# Sequence changes in a minibinder against a bacterial acyltransferase domain-containing protein

The target was a bacterial acyltransferase domain-containing protein, possibly represented by only part of its chain.

Target sequence: GAQQLGMGRALLESCAAYRATFEEACGYFDELLDLPLRDVMFAEEGSEAAARLNETAYAQPALFTVEVALFRQLEQWGIAPDILLGHS

Starting minibinder sequence: MEKYYPLKGPIDGGYVLFIFIVPEDDDMLLILILVPKEEAEEVEKNAEEIIRLFEEGIFELSSGNARIIRAKGKRENAENLLEQLESIANQ

Backbone model:
């Protein structure tokens, strides 16, 4: 039934900047990948499509997509992201 | 660290998002950590140390599969943001 939605799906449904940026990034990667990125990310657990996320070619774009969408949504909320990551 | 308001939820694609909210004087510090779900238990286990390191400006993770976003905003925006994040996390 209608179990808990994950935070990612809730963000897509409720947060316009997140959704717009997520879809834009997916559109870019879909031209480069064998399968649409969204289909891999939202695939049913245990399916062959979901297993593709273990491949770097899908894992890195998926992570980038979520990261940049979060960045844009934070900006819409008036929060100034600082993407200065600690590097050794 | 006086208060932490950790929000945690799965992100489609096999990742977990942690959002740590640390109120400061006139601002609110947010630390967002995006990790594969297989690594989520380690993040949760070490959460206080991770927050301390980021507050001290010492933030380095060895995993290439993790992403960290540090963000700061005015406290006046904090109540609306917290309400939205809690609503999202509780769906």

Every structure and binding outcome described here was predicted by computation rather than measured.

## Mutant 1: glycine 64 to proline, isoleucine 88 to phenylalanine

The starting design was the first template, meaning the best design so far, from which each mutant was made and against which it was compared. Its loop residue Gly64 grazed target Gln60, while Ile88 in helix 2 rested against target Ala10 and Leu11.

The changes were predicted to be strongly beneficial, and this mutant became the template. Phe88 kept both contacts and also reached target Met7, Ser14 and Cys15. Pro64 had no consistent partner, and binder Leu32 lost target Leu70. Broader aromatic packing or a stiffer loop could have explained the gain.

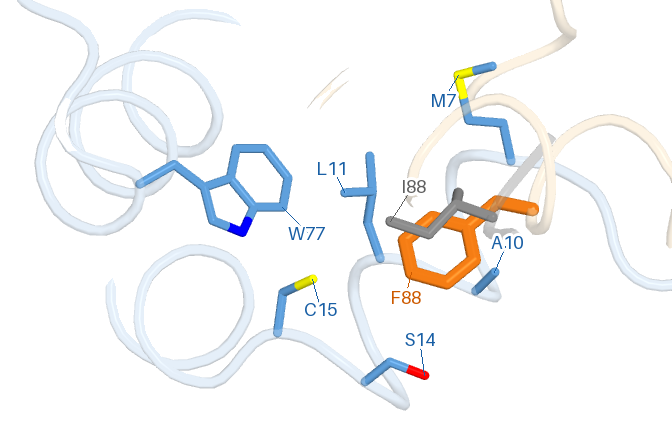
Isoleucine 88 (gray) to phenylalanine (orange), with target Met7, Ala10, Leu11, Ser14, Cys15 and Trp77 in blue. In every panel, a dashed line is a polar contact in that particular model; the text follows the consensus of the predictions, so the two can differ.

## Mutant 2: tyrosine 15 to leucine

Binder Tyr15, in strand 2, hydrogen-bonded to the backbone of target Ala59 and lay against target Leu63. Leucine was predicted to be highly deleterious, yielding no reliable binding arrangement. Hydrophobicity alone apparently could not replace the ring and its hydroxyl.

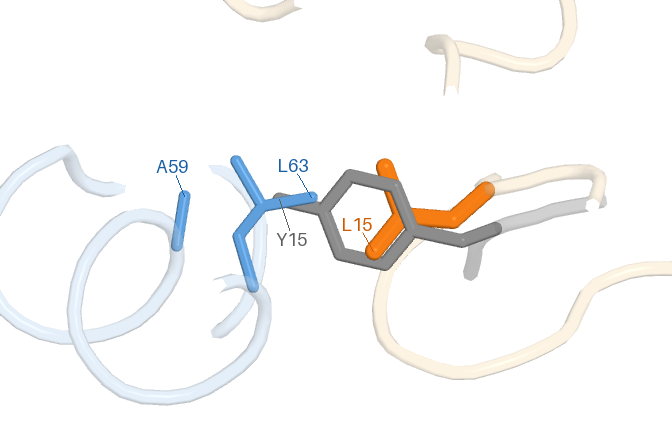
Tyrosine 15 to leucine, beside target Ala59 and Leu63.

## Mutant 3: leucine 61 to valine, lysine 72 to proline

The binder's loop residue Leu61 brushed target His87, and Lys72 in strand 4 shared a backbone hydrogen bond with target Ala80. The predicted effect was strongly negative, and the binder could not be placed with confidence. Proline lacks an amide hydrogen and may have disrupted strand pairing, although it was not tested alone.

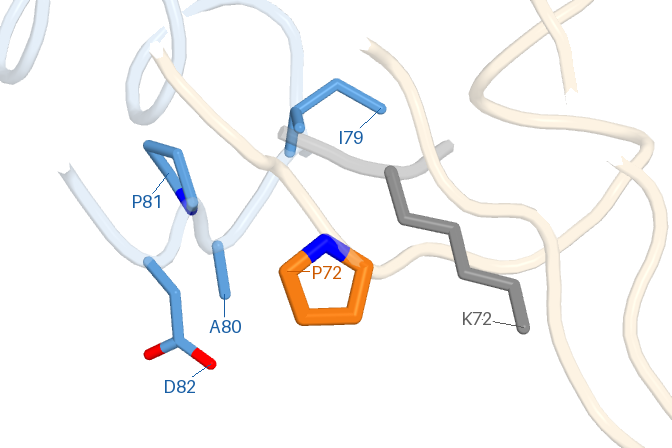
Lysine 72 to proline, with target Ile79, Ala80, Pro81 and Asp82.

## Mutant 4: tyrosine 15 to arginine, arginine 67 to aspartate

Binder Tyr15 contacted target Ala59 and Leu63. Binder Arg67, in strand 4, also touched Leu63, hydrogen-bonded to target Gln60 and formed a salt bridge with target Glu67. This pair was predicted to be very harmful and gave no dependable complex. Aspartate may have been repelled by Glu67, and arginine at position 15 may have suited its nonpolar surroundings poorly.

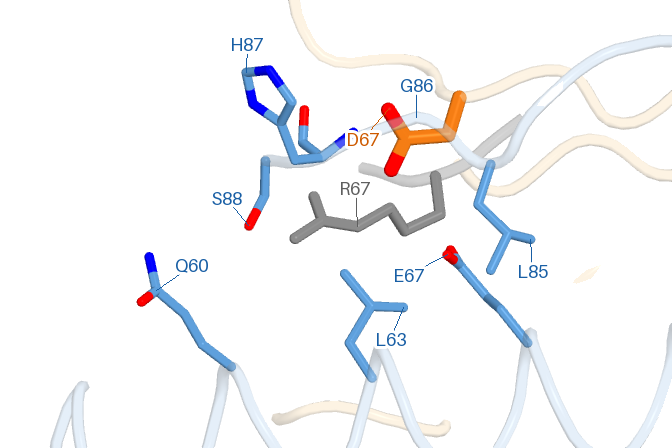
Arginine 67 to aspartate, near target residues including Gln60, Leu63 and Glu67.

## Mutant 5: leucine 34 to arginine, arginine 67 to tyrosine

From strand 3, binder Leu34 covered Leu63, Val66, Glu67 and Leu70 on a target helix, where binder Arg67 engaged Gln60, Leu63 and Glu67. A large negative effect was predicted, with the binding mode left uncertain. Burying a charge and removing the salt bridge were both plausible causes.

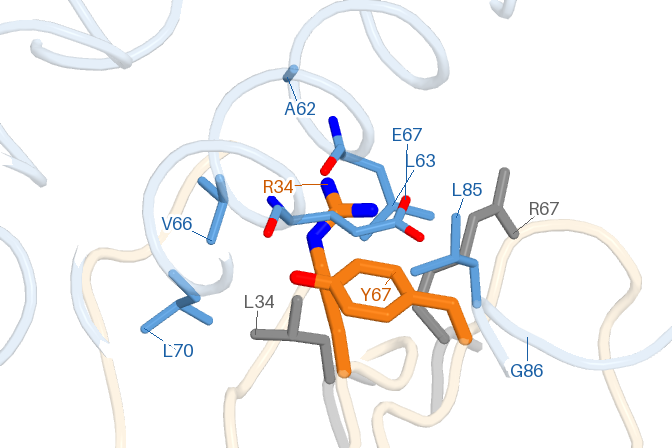
Arginine 67 to tyrosine and leucine 34 to arginine, overlaid on the template's pose near target Leu63, Val66, Glu67 and Leu70.

## Mutant 6: phenylalanine 59 to serine, arginine 67 to leucine

The binder's loop residue Phe59 had no persistent target contact in this template, whereas Arg67 held target Gln60, Leu63 and Glu67. The mutant was predicted to be severely deleterious, and no trustworthy placement emerged. Leucine could not reproduce arginine's polar bonds, a likely cost, though losing the Phe59 ring may also have mattered.

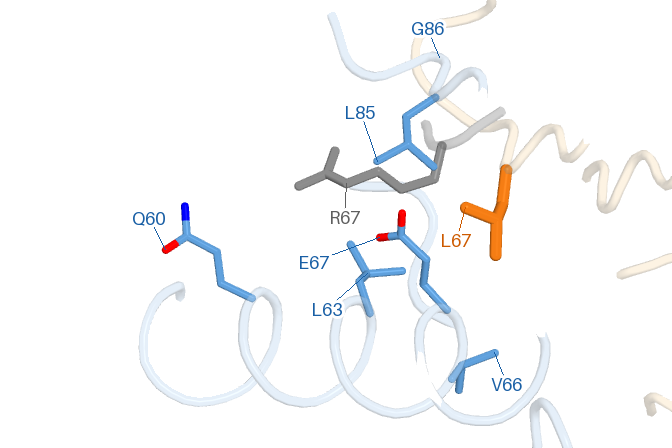
Arginine 67 to leucine, facing target Gln60, Leu63, Val66 and Glu67.

## Mutant 7: glycine 13 to lysine, leucine 32 to tyrosine

Binder Gly13, in a loop, lightly touched target Met41 and Leu53, and binder Leu32, in strand 3, met target Leu74. Together the changes were predicted to be very harmful, leaving the interface unresolved. The loop may have needed glycine's flexibility, or tyrosine may have been too bulky.

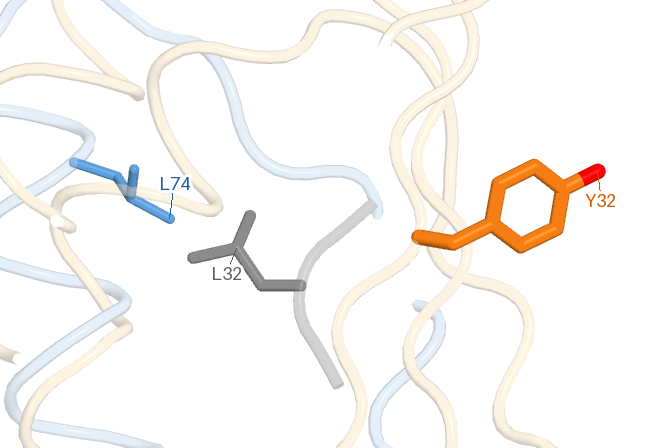
Leucine 32 to tyrosine, superimposed on the template's pose beside target Leu74.

## Mutant 8: leucine 32 to glutamate

Here binder Leu32, the partner of target Leu74, was changed alone. The predicted effect was strongly negative, with no credible bound structure. A carboxylate was probably costly to bury against this nonpolar surface.

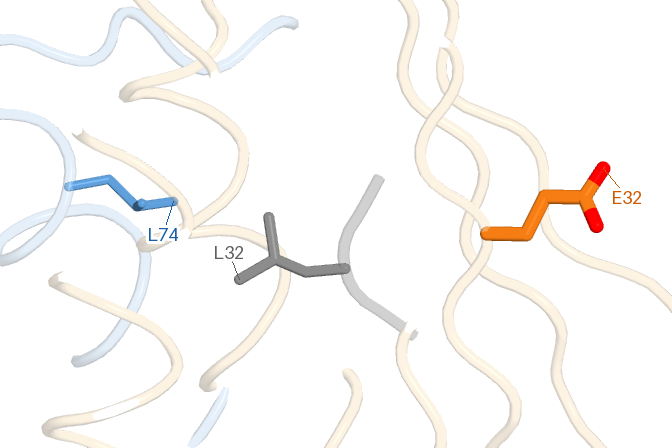
Leucine 32 to glutamate, placed in the template's pose next to target Leu74.

## Mutant 9: leucine 34 to arginine, alanine 71 to arginine

Binder Leu34 lay across target Leu63, Val66, Glu67 and Leu70, while binder Ala71, in strand 4, sat against target Pro81. The two arginines were predicted to be highly deleterious, and the binder's position became uncertain. Either long, charged side chain could have disturbed close nonpolar packing.

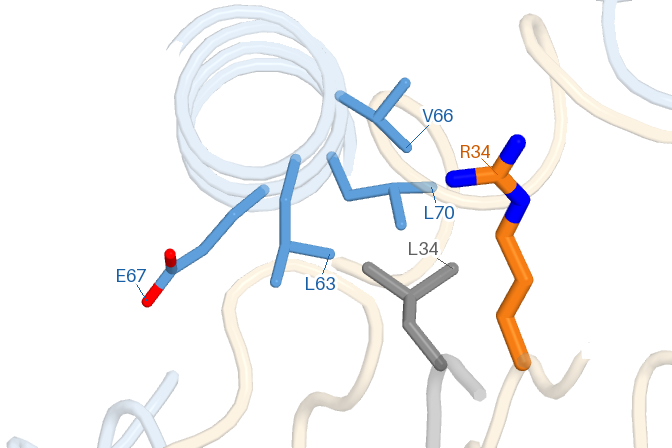
Leucine 34 to arginine, overlaid on the template's pose with target Leu63, Val66, Glu67 and Leu70.

## Mutant 10: aspartate 25 to glycine, isoleucine 68 to valine

The binder's loop residue Asp25 lacked a stable target contact, and Ile68 in strand 4 made a backbone hydrogen bond with target Leu85. The combination was predicted to be helpful and became the template. Gly25 likewise had no regular partner, while Val68 only skimmed target Glu67, Ile83 and Leu84. These contacts did not explain the gain.

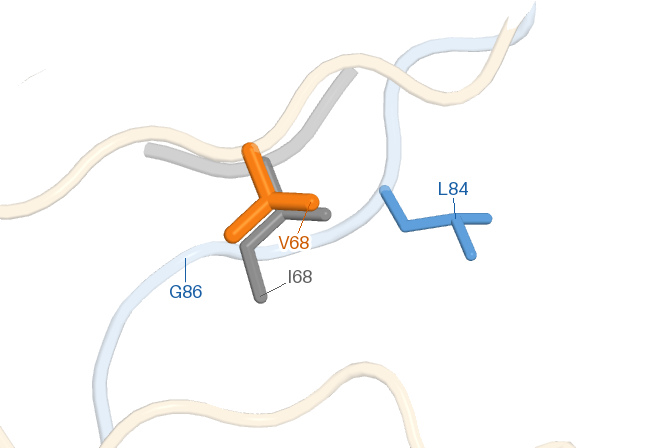
Isoleucine 68 to valine, near target Leu84 and Gly86.

## Mutant 11: tyrosine 15 to methionine

In the new template, binder Tyr15 rested on target Ala62 and Leu63. Methionine was predicted to be strongly harmful. It retained both contacts and added target Val66, and binder Leu85 gained target Met7. However, binder Asp12 lost its packing and salt bridge with target Arg9, and binder Ile69 lost target Leu70. A flexible chain perhaps seated the binder less well than a flat ring.

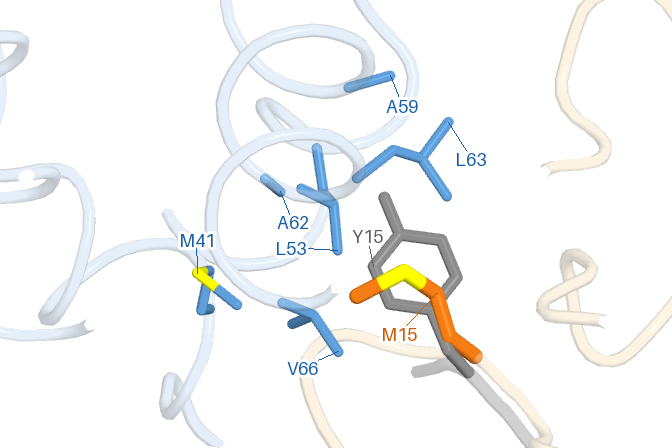
Tyrosine 15 to methionine, among target Met41, Leu53, Ala59, Ala62, Leu63 and Val66.

## Mutant 12: aspartate 12 to arginine, valine 68 to aspartate

Binder Asp12, in a loop, touched target Phe42 and formed a salt bridge with target Arg9. Binder Val68 made glancing contact with target Glu67, Ile83 and Leu84. The predicted effect was large and negative, with no reliable complex. Repulsion from Arg9 may have contributed, as may aspartate's poor fit to strand geometry.

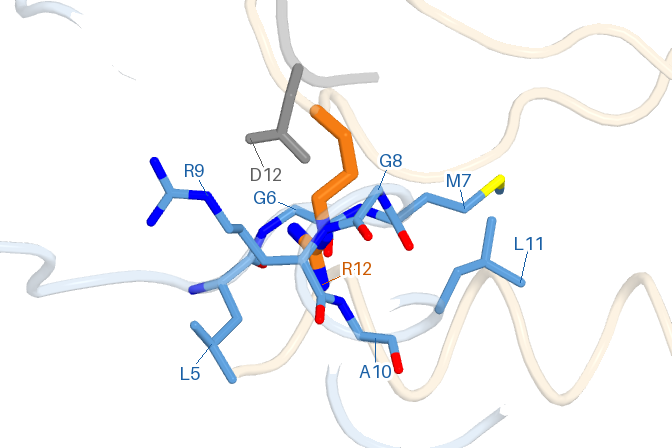
Aspartate 12 to arginine, superimposed on the template's pose along target Leu5 through Leu11.

## Mutant 13: leucine 81 to isoleucine

Binder Leu81, in helix 2, nestled against target Trp77 and Ile79. Isoleucine was predicted to be beneficial and entered the template. It kept both partners, and binder Ile19 gained contact with target Met7. The different branching may have subtly adjusted how the binder settled.

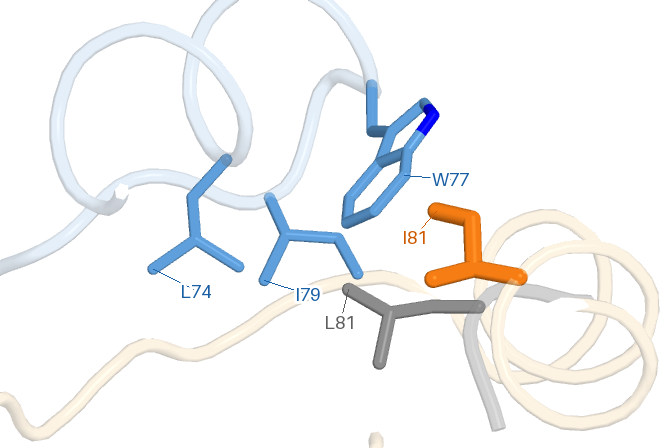
Leucine 81 to isoleucine, with target Leu74, Trp77 and Ile79.

## Mutant 14: leucine 34 to alanine, isoleucine 69 to histidine

Binder Leu34 touched target Leu63 and Val66, and binder Ile69, in strand 4, contacted target Glu67, Leu70, Pro81 and Leu84. The changes were predicted to be severely deleterious.

Ala34 scarcely reached Leu63, and His69 lay against target Phe71 instead. Binder Asp12 and Gln84 gained target Met41 and Trp77, respectively, but binder Ile11 and Tyr15 lost target Met7 and Ala62, and the salt bridge to target Arg9 disappeared. Poorer hydrophobic filling of the central interface was the likely cause.

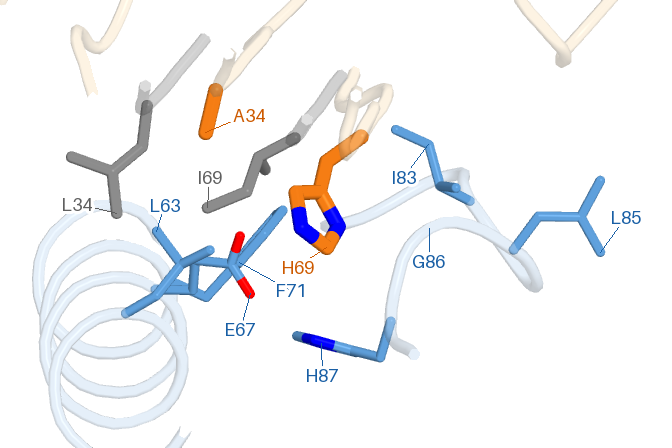
Isoleucine 69 to histidine and leucine 34 to alanine, near target residues including Leu63, Glu67 and Phe71.

## Mutant 15: proline 10 to valine, aspartate 12 to lysine, tyrosine 15 to tryptophan, leucine 34 to arginine

Binder Pro10, in strand 1, touched target Gly6 and shared backbone hydrogen bonds with target Met7 and Gly8. Asp12 engaged target Arg9 and Phe42, Tyr15 met target Ala62 and Leu63, and Leu34 covered target Leu63 and Val66. The set was predicted to be very harmful, and no convincing binding mode remained. Charge repulsion, crowding or a buried arginine could each have been responsible.

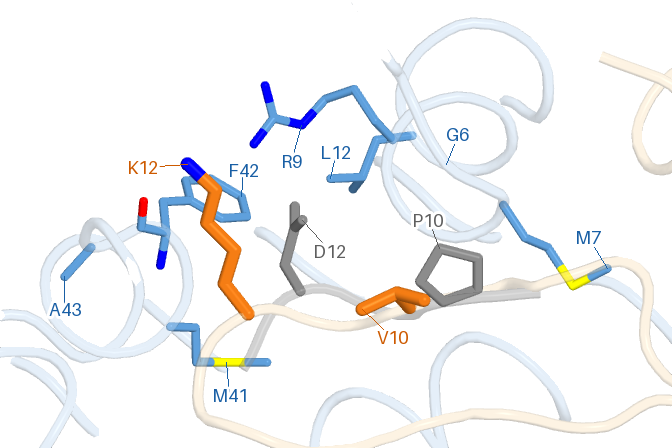
Aspartate 12 to lysine and proline 10 to valine, overlaid on the template's pose near target Gly6, Met7, Arg9 and Phe42.

## Mutant 16: phenylalanine 59 to lysine, proline 64 to glycine, valine 68 to isoleucine, isoleucine 81 to leucine

In this template, Phe59 lay against target Ile83 and Leu85, and Pro64 grazed target Gln60 and His87. Val68 made a backbone hydrogen bond with target Leu85, and Ile81 touched target Trp77 and Ile79. The predicted effect was negative.

Ile68 and Leu81 preserved their predecessors' contacts, but Lys59 and Gly64 had no lasting partners. Binder Ile19 and Leu32 lost target Met7 and Leu70, respectively. The cost may have come from removing the ring, from undoing earlier changes, or both.

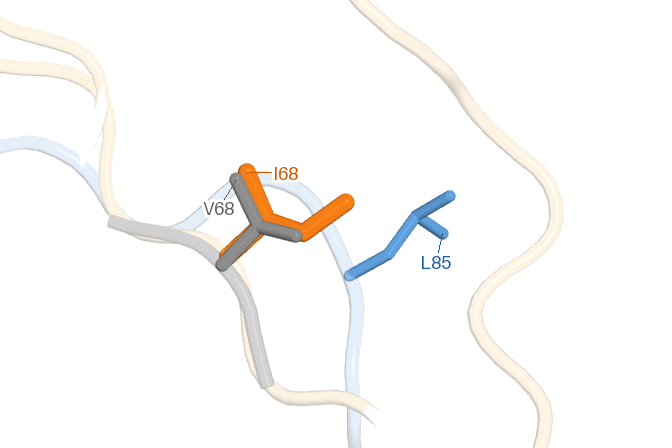
Valine 68 to isoleucine, beside target Leu85.

## Mutant 17: valine 16 to threonine

Binder Val16, in strand 2, made no sustained target contact. Threonine was predicted to be deleterious. It made none either, and binder Leu61 gained target Leu85, so the contacts left the decline unexplained.

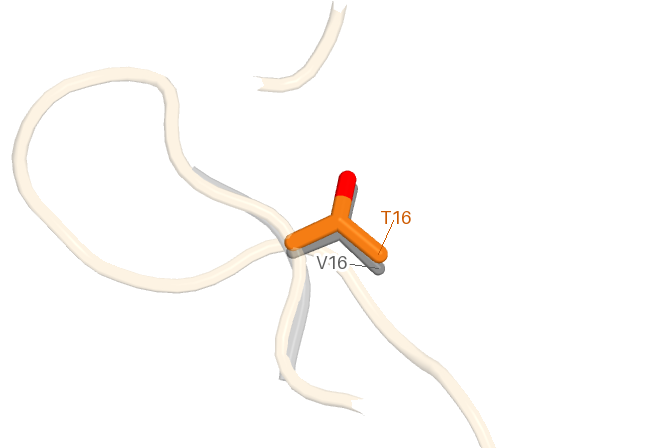
Valine 16 to threonine, with no target residue near enough to show.

## Mutant 18: glycine 14 to leucine, tyrosine 15 to histidine, valine 16 to threonine, phenylalanine 88 to isoleucine

Neither the binder's loop residue Gly14 nor Val16 consistently reached the target. Tyr15 touched target Ala62 and Leu63, and Phe88 covered target Met7, Ala10, Leu11, Ser14 and Cys15. The predicted effect was positive, and the mutant became the template.

Leu14 reached target Leu53, His15 rested on target Ala59 and Leu63, Thr16 had no steady partner, and Ile88 retained only target Ala10 and Leu11. Binder Ile11 exchanged target Met7 for Gly8, and binder Pro10 lost target Gly6. Binder Asp12 gained target Met41 and Leu53 but lost its salt bridge. New packing around Leu53, with a ring retained at position 15, may have outweighed the losses, although no single change could be credited.

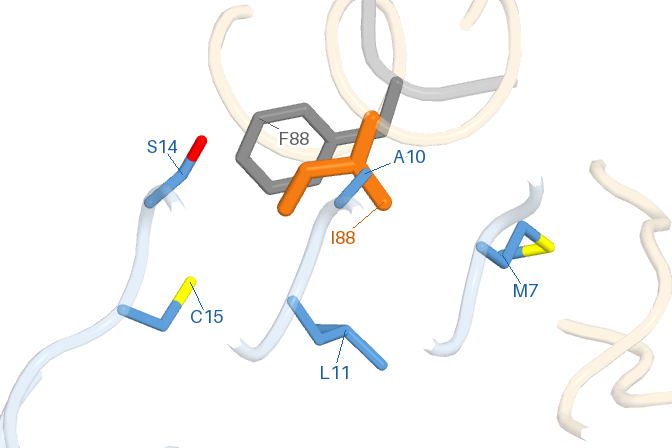
Phenylalanine 88 to isoleucine, with target Met7, Ala10, Leu11, Ser14 and Cys15.

## Final design and target preferences

Mutant 18 was the best design overall. It differed from the start by Leu14, His15, Thr16, Gly25, Pro64, Val68 and Ile81, which together were predicted to be strongly beneficial, and its interface was modelled with confidence.

Final sequence: MEKYYPLKGPIDGLHTLFIFIVPEGDDMLLILILVPKEEAEEVEKNAEEIIRLFEEGIFELSSPNARVIRAKGKRENAENILEQLESIANQ

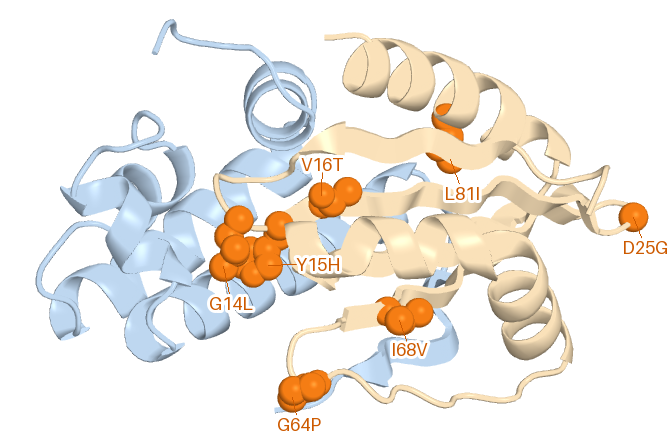
The final complex, with the target in pale blue, the binder in pale orange and side chains differing from the start as orange spheres.

The predictions favored a hydrophobic sheet face, with binder Leu17, Leu32, Leu34 and Ile69 covering target Leu63, Val66, Leu70 and Leu74. Beside it, binder Arg67 supplied a positive charge for target Glu67 and a hydrogen bond to target Gln60. The backbones of binder Val68 and Arg70 paired with the target strand at Asp82, Ile83 and Leu85, while those of binder Pro10 and Gly13 held target Met7, Gly8 and Met41.

Binder position 15 appeared to prefer a moderately sized ring, either tyrosine or, alongside other changes, histidine. In helix 2, isoleucine was favored over leucine at position 81 against target Trp77 and Ile79, while position 88 accommodated isoleucine or phenylalanine against target Ala10 and Leu11.

Single changes argued against leucine or methionine at binder position 15, glutamate at 32 and threonine at 16, despite its presence in the final design. Less directly, combined changes argued against replacing Arg67, putting proline at 72 or positive charge at 12, shrinking Leu34, and introducing polar or charged side chains at positions 34, 69 and 71.